# Mutants of a nanobody against a DUF3088 domain-containing protein

The target is a DUF3088 domain-containing protein from Pseudomonadota: MTFDAASKPILFLLDREFEDGQIPGQRFFCRHSLLLEGALSSIDGLDAQLDVRRIGFARPRREVIAEIGEQDQSLPKLVLPQGVRSELASGAHQDRQYISGAEPILAALNGLLGIPVAHP

The starting nanobody, numbered sequentially along its chain: QGQLVESGGGLVQPGGSLRLSCADAGDTFIVGYMAWYRQAPGKERELVARINVVGATKYADFVKGRFTISRDNAKSTLYLQMNSLKPEDTAMYYCARSGPNRSTLKVKLYWGQGTRVTVSA

This is the structural model for those sequences.
Amino acid sequence: MTFDAASKPILFLLDREFEDGQIPGQRFFCRHSLLLEGALSSIDGLDAQLDVRRIGFARPRREVIAEIGEQDQSLPKLVLPQGVRSELASGAHQDRQYISGAEPILAALNGLLGIPVAHP
Amino acid sequence: QGQLVESGGGLVQPGGSLRLSCADAGDTFIVGYMAWYRQAPGKERELVARINVVGATKYADFVKGRFTISRDNAKSTLYLQMNSLKPEDTAMYYCARSGPNRSTLKVKLYWGQGTRVTVSA
Repeated sequence: MTFDAASKPILFLLDREFEDGQIPGQRFFCRHSLLLEGALSSIDGLDAQLDVRRIGFARPRREVIAEIGEQDQSLPKLVLPQGVRSELASGAHQDRQYISGAEPILAALNGLLGIPVAHP
Repeated sequence: QGQLVESGGGLVQPGGSLRLSCADAGDTFIVGYMAWYRQAPGKERELVARINVVGATKYADFVKGRFTISRDNAKSTLYLQMNSLKPEDTAMYYCARSGPNRSTLKVKLYWGQGTRVTVSA
């Protein structure tokens, strides 16, 4: 038993397509979440090693708050399981570290999971 | 981070078994994937097996079915069970752990000092 759902990092992304209530009548995508969507679809086995959750644009983002509190609901976000740490962490909530930003997340996934390095 | 310390090497006859251990002295946190590499005299260091933080494994082609990598997170210890050993497995075996460089977004490997495995008739 080398896998446990409680041991997977959570990758929070914005929904692939969403509306912004302050700009009605338009549909959007998140450029930063799209980078990670590309990695998930292109790197064999990556999707299976993460608990990927897609979150609606509107605040409050309740699933995010449940894991890391309300102070930083920005996405994309990688939330590390208890006992796992990264020097790239942006912050922590109740001793669970998280990483903000698509590029730091990719770097952390290289170190934690061994995915290929993003080419500069 | 702590120093990686390998143990469990030794002299064994062909067909025999050994279990290598690697302790991560210091921190009890999981910070990256871990791996076993080996280096025979006159050869380049090569990957033997790798296990990441969620337990996914990768083995070099020459290992197929003979070695098993595992990780005990509670003890911060990496293992390599080596069965059906052959003389060509004779090498210095090294534990490695990945970790990001704090000043960049680049990841590097941290190495132990190695443990010697000799397989001879």

All structures and effects on binding described here are computational predictions, not measurements.

## V31T/N52H/G55P

In the binder's CDR2, N52 hydrogen-bonds to target Q49 and the L113 backbone, and rests against L113. Binder V31 grazes target R85 and L112, and binder G55 grazes target F3. This mutant is predicted to bind far worse than its parent, the starting design. It finds no reliable pose. A bulky histidine or a backbone-restricting proline may disturb CDR2, but their effects cannot be separated.

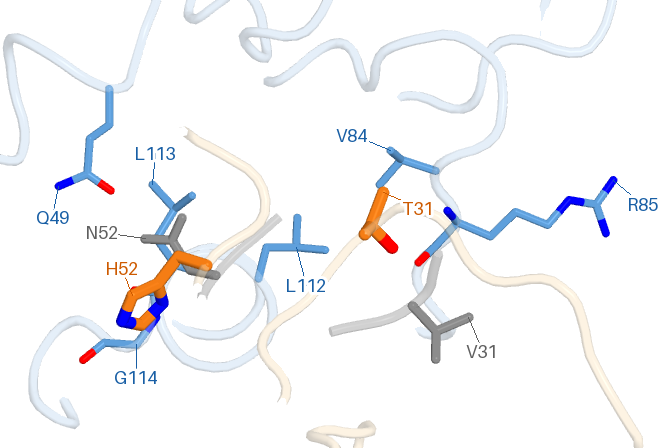
N52H and V31T overlaid on the parent's pose near target Q49, V84, R85 and L112–G114, with old side chains gray, new ones orange and target residues blue. Only one of the repeated predictions is pictured each time, with dashes for its possible hydrogen bonds; the text counts only contacts that most of the models share.

## S98A

S98, in the binder's CDR3, hydrogen-bonds to the backbone of target G111. Predicted binding after S98A remains comparable, and the parent stays. Alanine only brushes G111, while binder V53 and N73 gain bonds to the backbone of target A6 and D4, respectively. The hydroxyl appears dispensable.

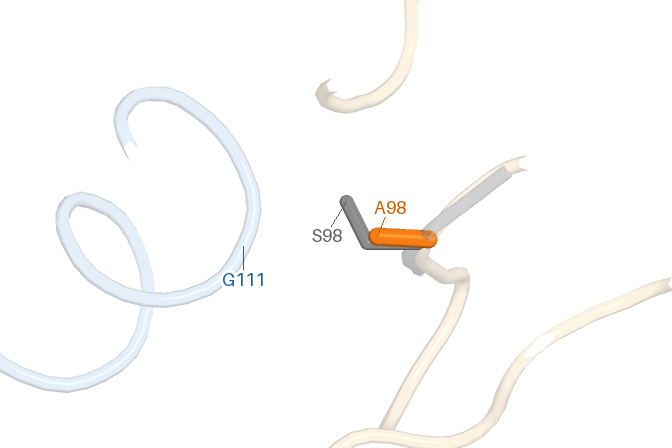
S98A beside target G111.

## V53L

Binder V53 lies against target L112, and their backbones hydrogen-bond. Modelling V53L suggests poorer binding. Leucine keeps these contacts and also reaches target A6, P9, P81 and V84, but binder I30 loses its backbone bond to target R85. The longer side chain may nudge CDR1 out of register.

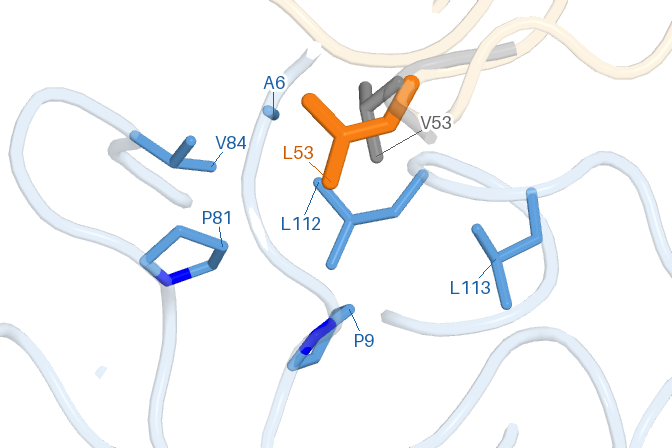
V53L among target A6, P9, P81, V84, L112 and L113.

## G99V

G99, in the binder's CDR3, makes no persistent contact with the target. With G99V, the modelled complex seems more tightly bound, and the mutant becomes the parent. Valine makes no lasting contact either, so it may act by restricting a flexible loop. Nearby, binder S98 settles against target G111, and binder R102 bonds to the backbone of target E87, which loses its packing with binder P100.

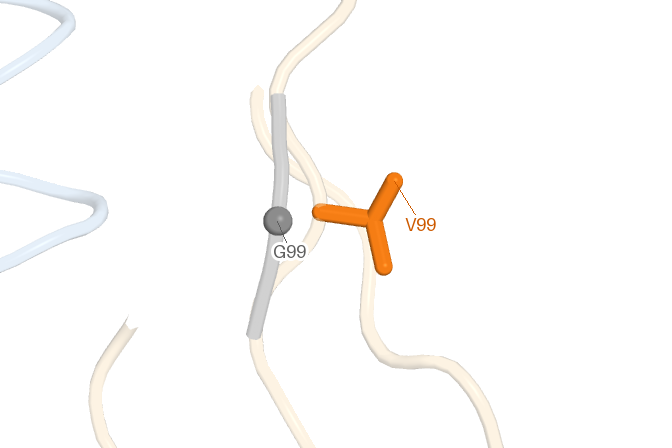
G99V, with no target residue close enough to draw.

## V53I/S98A/N101L

Binder V53 now has backbone bonds to target A6 and L112, binder S98 bonds to and rests on target G111, and binder N101 skims target L88. Against the parent, the predicted advantage goes to the mutant, and all three mutations are carried forward.

I53 keeps the backbone bonds and extends its packing from target L112 to V84 and L113, while A98 and L101 touch the target only lightly. Binder R102 also engages target E87 more closely. Isoleucine plausibly fills the hydrophobic patch while preserving valine's β-branching, although no single mutation can take the credit.

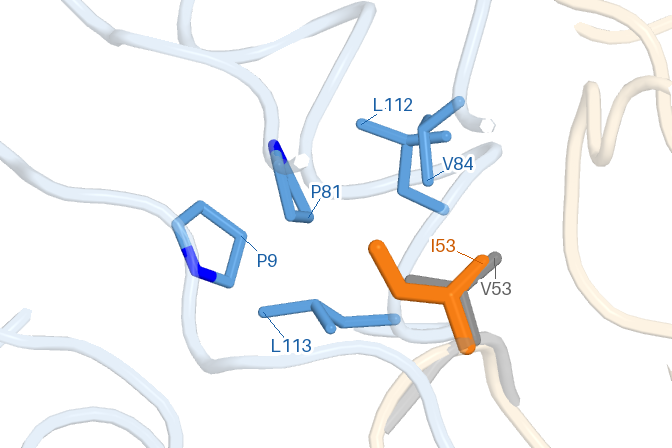
V53I among target P9, P81, V84, L112 and L113.

## F29Y

F29, in the binder's CDR1, lies across target G83 and R85. The F29Y mutant is expected to bind about as well as the parent and is not kept. Tyrosine preserves the packing and adds a hydrogen bond to R85, which may merely replace one with water.

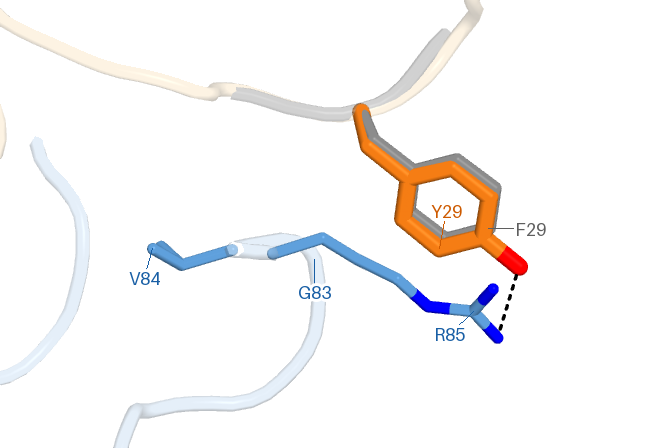
F29Y beside target G83, V84 and R85.

## Y33N

Binder Y33 covers target G111 and G114 and shares a backbone bond with G111. Computed binding after Y33N deteriorates sharply. Asparagine retains the bond and the G114 contact but no longer packs against G111, and binder R50 loses its hold on G114. Glycines leave the target's backbone exposed, and a broad ring probably covers it better than a small amide.

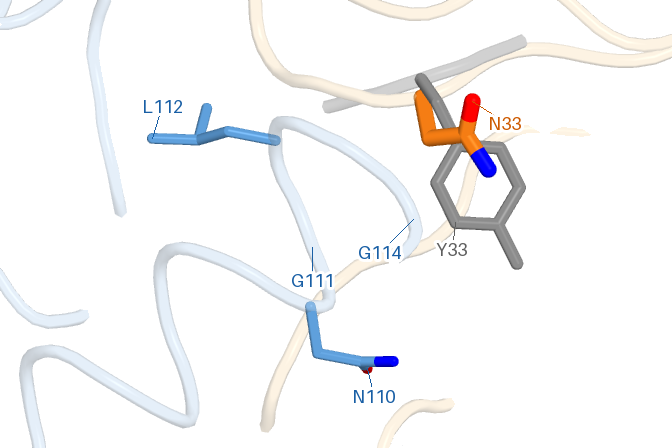
Y33N beside target N110, G111, L112 and G114.

## G55E

Binder G55 sits at the fringe of target F3 and A5. Modelling G55E suggests essentially unchanged binding, so the parent stays. Glutamate finds no stable partner and presumably keeps its charge in solvent.

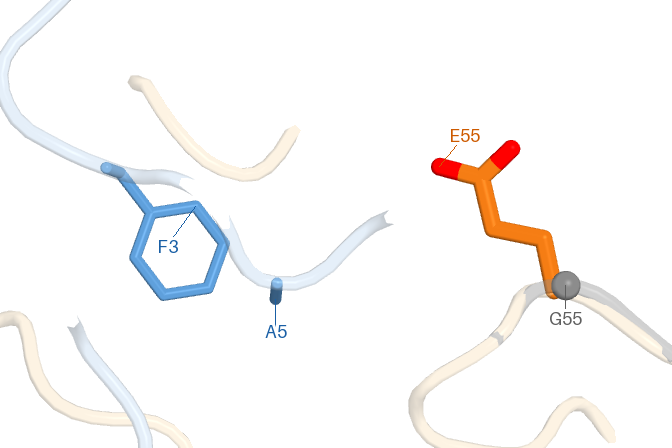
G55E near target F3 and A5.

## P100T

Binder P100 rests on target L88, A108 and G111. With P100T, the predicted complex seems more tightly bound, and this mutant becomes the parent. Threonine contacts target L88 and A107 and hydrogen-bonds to the backbone of A107 and G111, both in a helix. These bonds are an appealing explanation, but the gain may instead come from releasing proline's constraint on the loop.

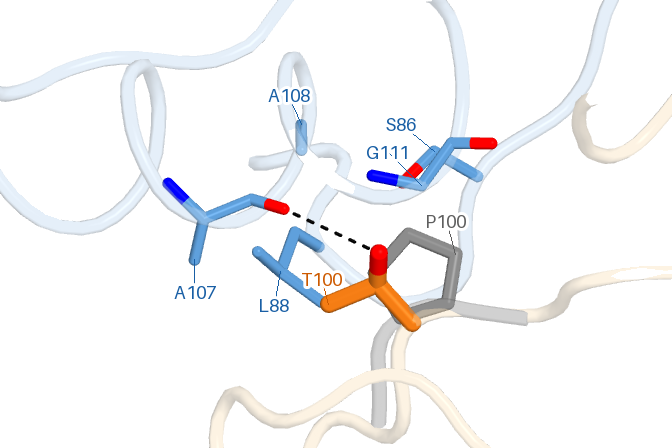
P100T among target S86, L88, A107, A108 and G111.

## F29W/Y33N/R102S

Binder F29 lies on target G83 and R85, and binder Y33 on target G111 and G114. Binder R102 bonds to target E87 and A89 and packs along E87 and L88. The predicted advantage goes to the parent by a wide margin.

W29 keeps its position's contacts, but N33 loses the glycine packing and S102 scarcely reaches the target. Binder I30 also loses its backbone bonds to target G83 and R85. Y33N, already damaging alone, probably contributes, while the share of the others is unknown.

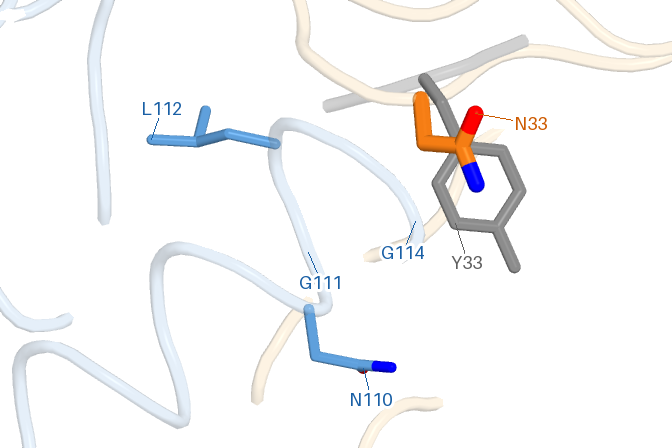
Y33N in the triple mutant, near target N110, G111, L112 and G114.

## L101Y

Binder L101 makes only glancing contact with target E87 and L88. The L101Y mutant is predicted to bind worse. Tyrosine engages them no better, and binder T100 loses its bonds to target A107 and G111. The ring may shift CDR3, with the lost bonds a symptom of that shift.

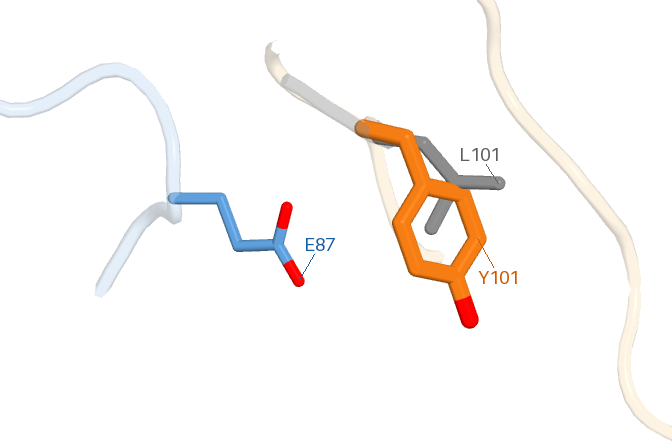
L101Y beside target E87.

## Y33F/N52I/A98S

Binder Y33 covers target G111 and G114, binder N52 bonds to target Q49 and L113, and binder A98 brushes G111. Predicted binding after these mutations deteriorates greatly, and no dependable pose emerges. N52I is a reasonable suspect, since isoleucine cannot reproduce the amide's hydrogen bonds, whereas F33 keeps a ring and S98 is tolerated in earlier parents. A role for tyrosine's hydroxyl cannot be excluded.

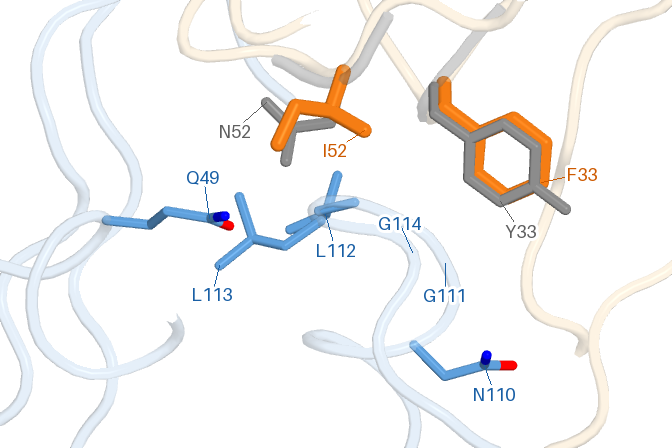
N52I and Y33F with target Q49 and N110–G114.

## F29V/I53V/L101F

Binder F29 contacts target G83 and R85, binder I53 nestles among target V84, L112 and L113, and binder L101 skims target E87 and L88. Modelling this mutant suggests much poorer binding. V29 loses G83, and V53 retains only L112. F101 gains packing against E87, but binder T100 loses its hydrogen bonds, as it does with L101Y. Reduced packing and a displaced CDR3 may add together.

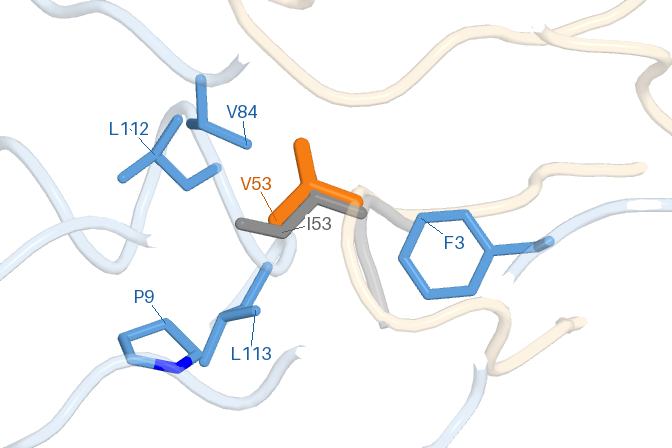
I53V among target F3, P9, V84, L112 and L113.

## T100A

Binder T100 touches target L88 and A107 and bonds to the backbone of A107 and G111. With T100A, the modelled complex seems about as tightly bound, and threonine stays. Alanine keeps only the L88 contact, while binder V107 regains packing against target G111. Threonine's bonds thus appear dispensable, suggesting that P100T helps mainly by removing proline.

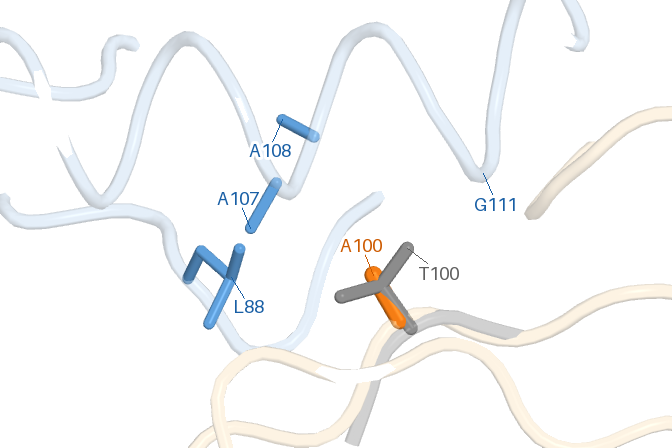
T100A among target L88, A107, A108 and G111.

## I30V

Binder I30 pairs its backbone with that of target G83 and R85 and leans on target V84. The predicted comparison is a tie, and the parent stays. Valine preserves all these contacts, as might be expected where recognition runs largely through the main chain.

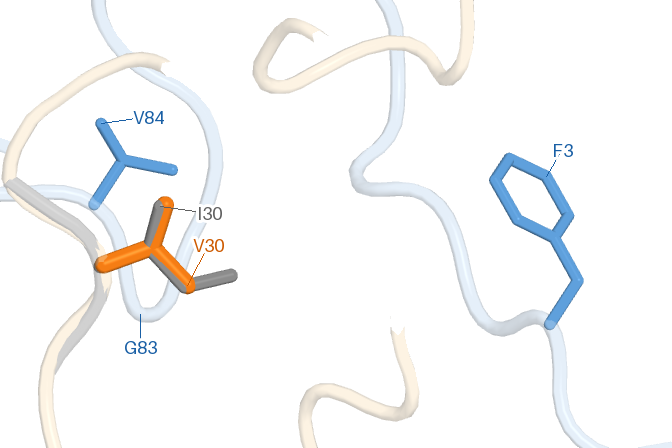
I30V near target F3, G83 and V84.

## V31T

Binder V31 lightly touches target R85 and L112. The V31T mutant is predicted to bind about the same and is not kept. Threonine, similar in shape, makes the same marginal contacts. This points to N52H, G55P or both as the likely trouble in the first mutant.

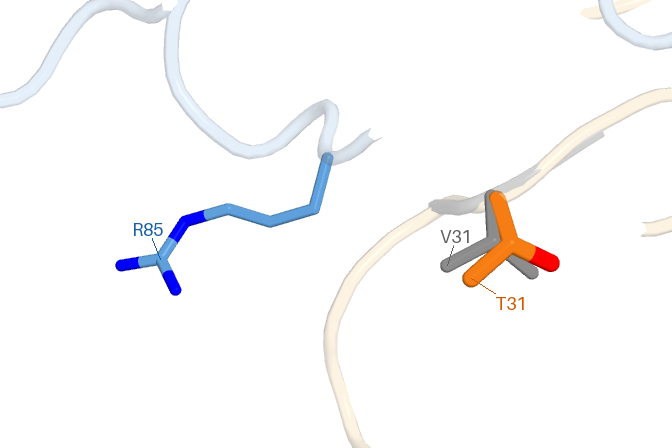
V31T beside target R85.

## V31W

The parent's V31 again lies just within reach of target R85 and L112. Computed binding after V31W remains comparable, so valine stays. Tryptophan spreads over target R85 and S86, but the position is probably too exposed for extra contact to matter.

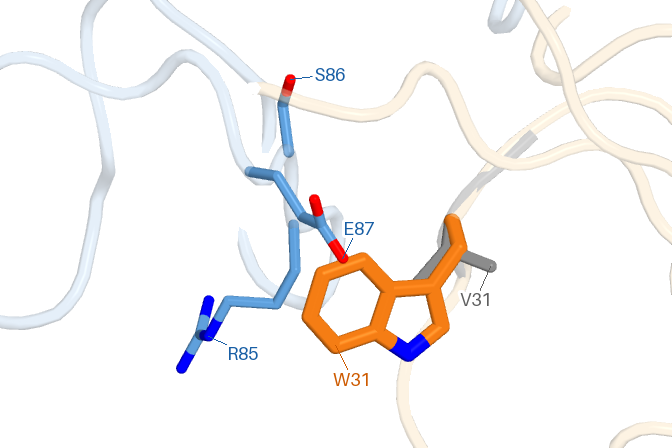
V31W beside target R85, S86 and E87.

## G55F

Binder G55 grazes target A5. Modelling G55F suggests little change in binding, and the parent is retained. Phenylalanine rests on A5 while binder V54 loses its packing against target L113, possibly an even exchange.

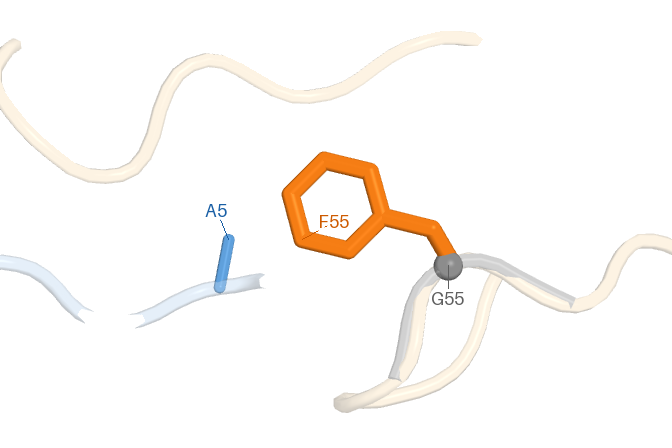
G55F beside target A5.

## What the target wants from a binder

The best design carries V53I/S98A/G99V/P100T/N101L. Its interface is confidently modelled, and it is predicted to bind far better than the start.

Its sequence: QGQLVESGGGLVQPGGSLRLSCADAGDTFIVGYMAWYRQAPGKERELVARINIVGATKYADFVKGRFTISRDNAKSTLYLQMNSLKPEDTAMYYCARAVTLRSTLKVKLYWGQGTRVTVSA

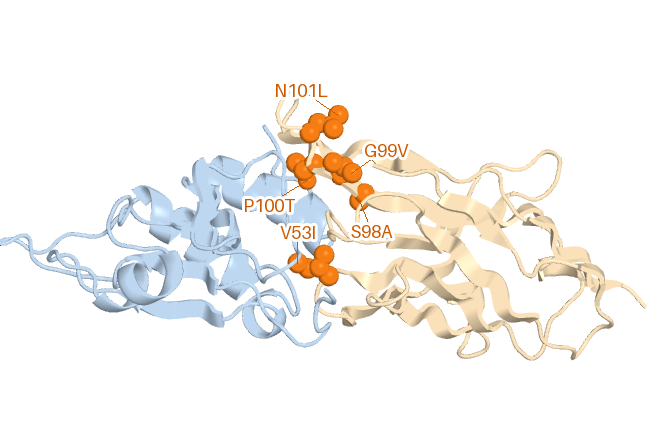
The final complex, with the target pale blue, the binder pale orange and side chains that differ from the start as orange spheres.

The predictions favor a binder that closely fits the target's G111–G114 stretch. Binder Y33 covers the glycines, and binder N52 bonds to target Q49 and L113, though the evidence for N52 comes only from combined mutations. Binder position 53 appears to suit a β-branched hydrophobic residue, with isoleucine reaching target V84, L112 and L113.

Along the target's G83–A89 stretch, the favored designs keep an aromatic residue at binder position 29, isoleucine or valine with backbone pairing at 30, and arginine at 102, which is never tested alone. In CDR3, the predictions prefer valine to glycine at 99 and a small residue to proline at 100, probably for reasons of loop shape. Binder positions 31 and 55 tolerate varied side chains without predicted gain.

The predictions disfavor asparagine at binder position 33, leucine at 53 and tyrosine at 101. Less certainly, they argue against replacing N52, or placing proline at 55 or phenylalanine at 101. Added contacts alone are a poor guide to predicted binding, particularly when they disturb existing backbone pairing.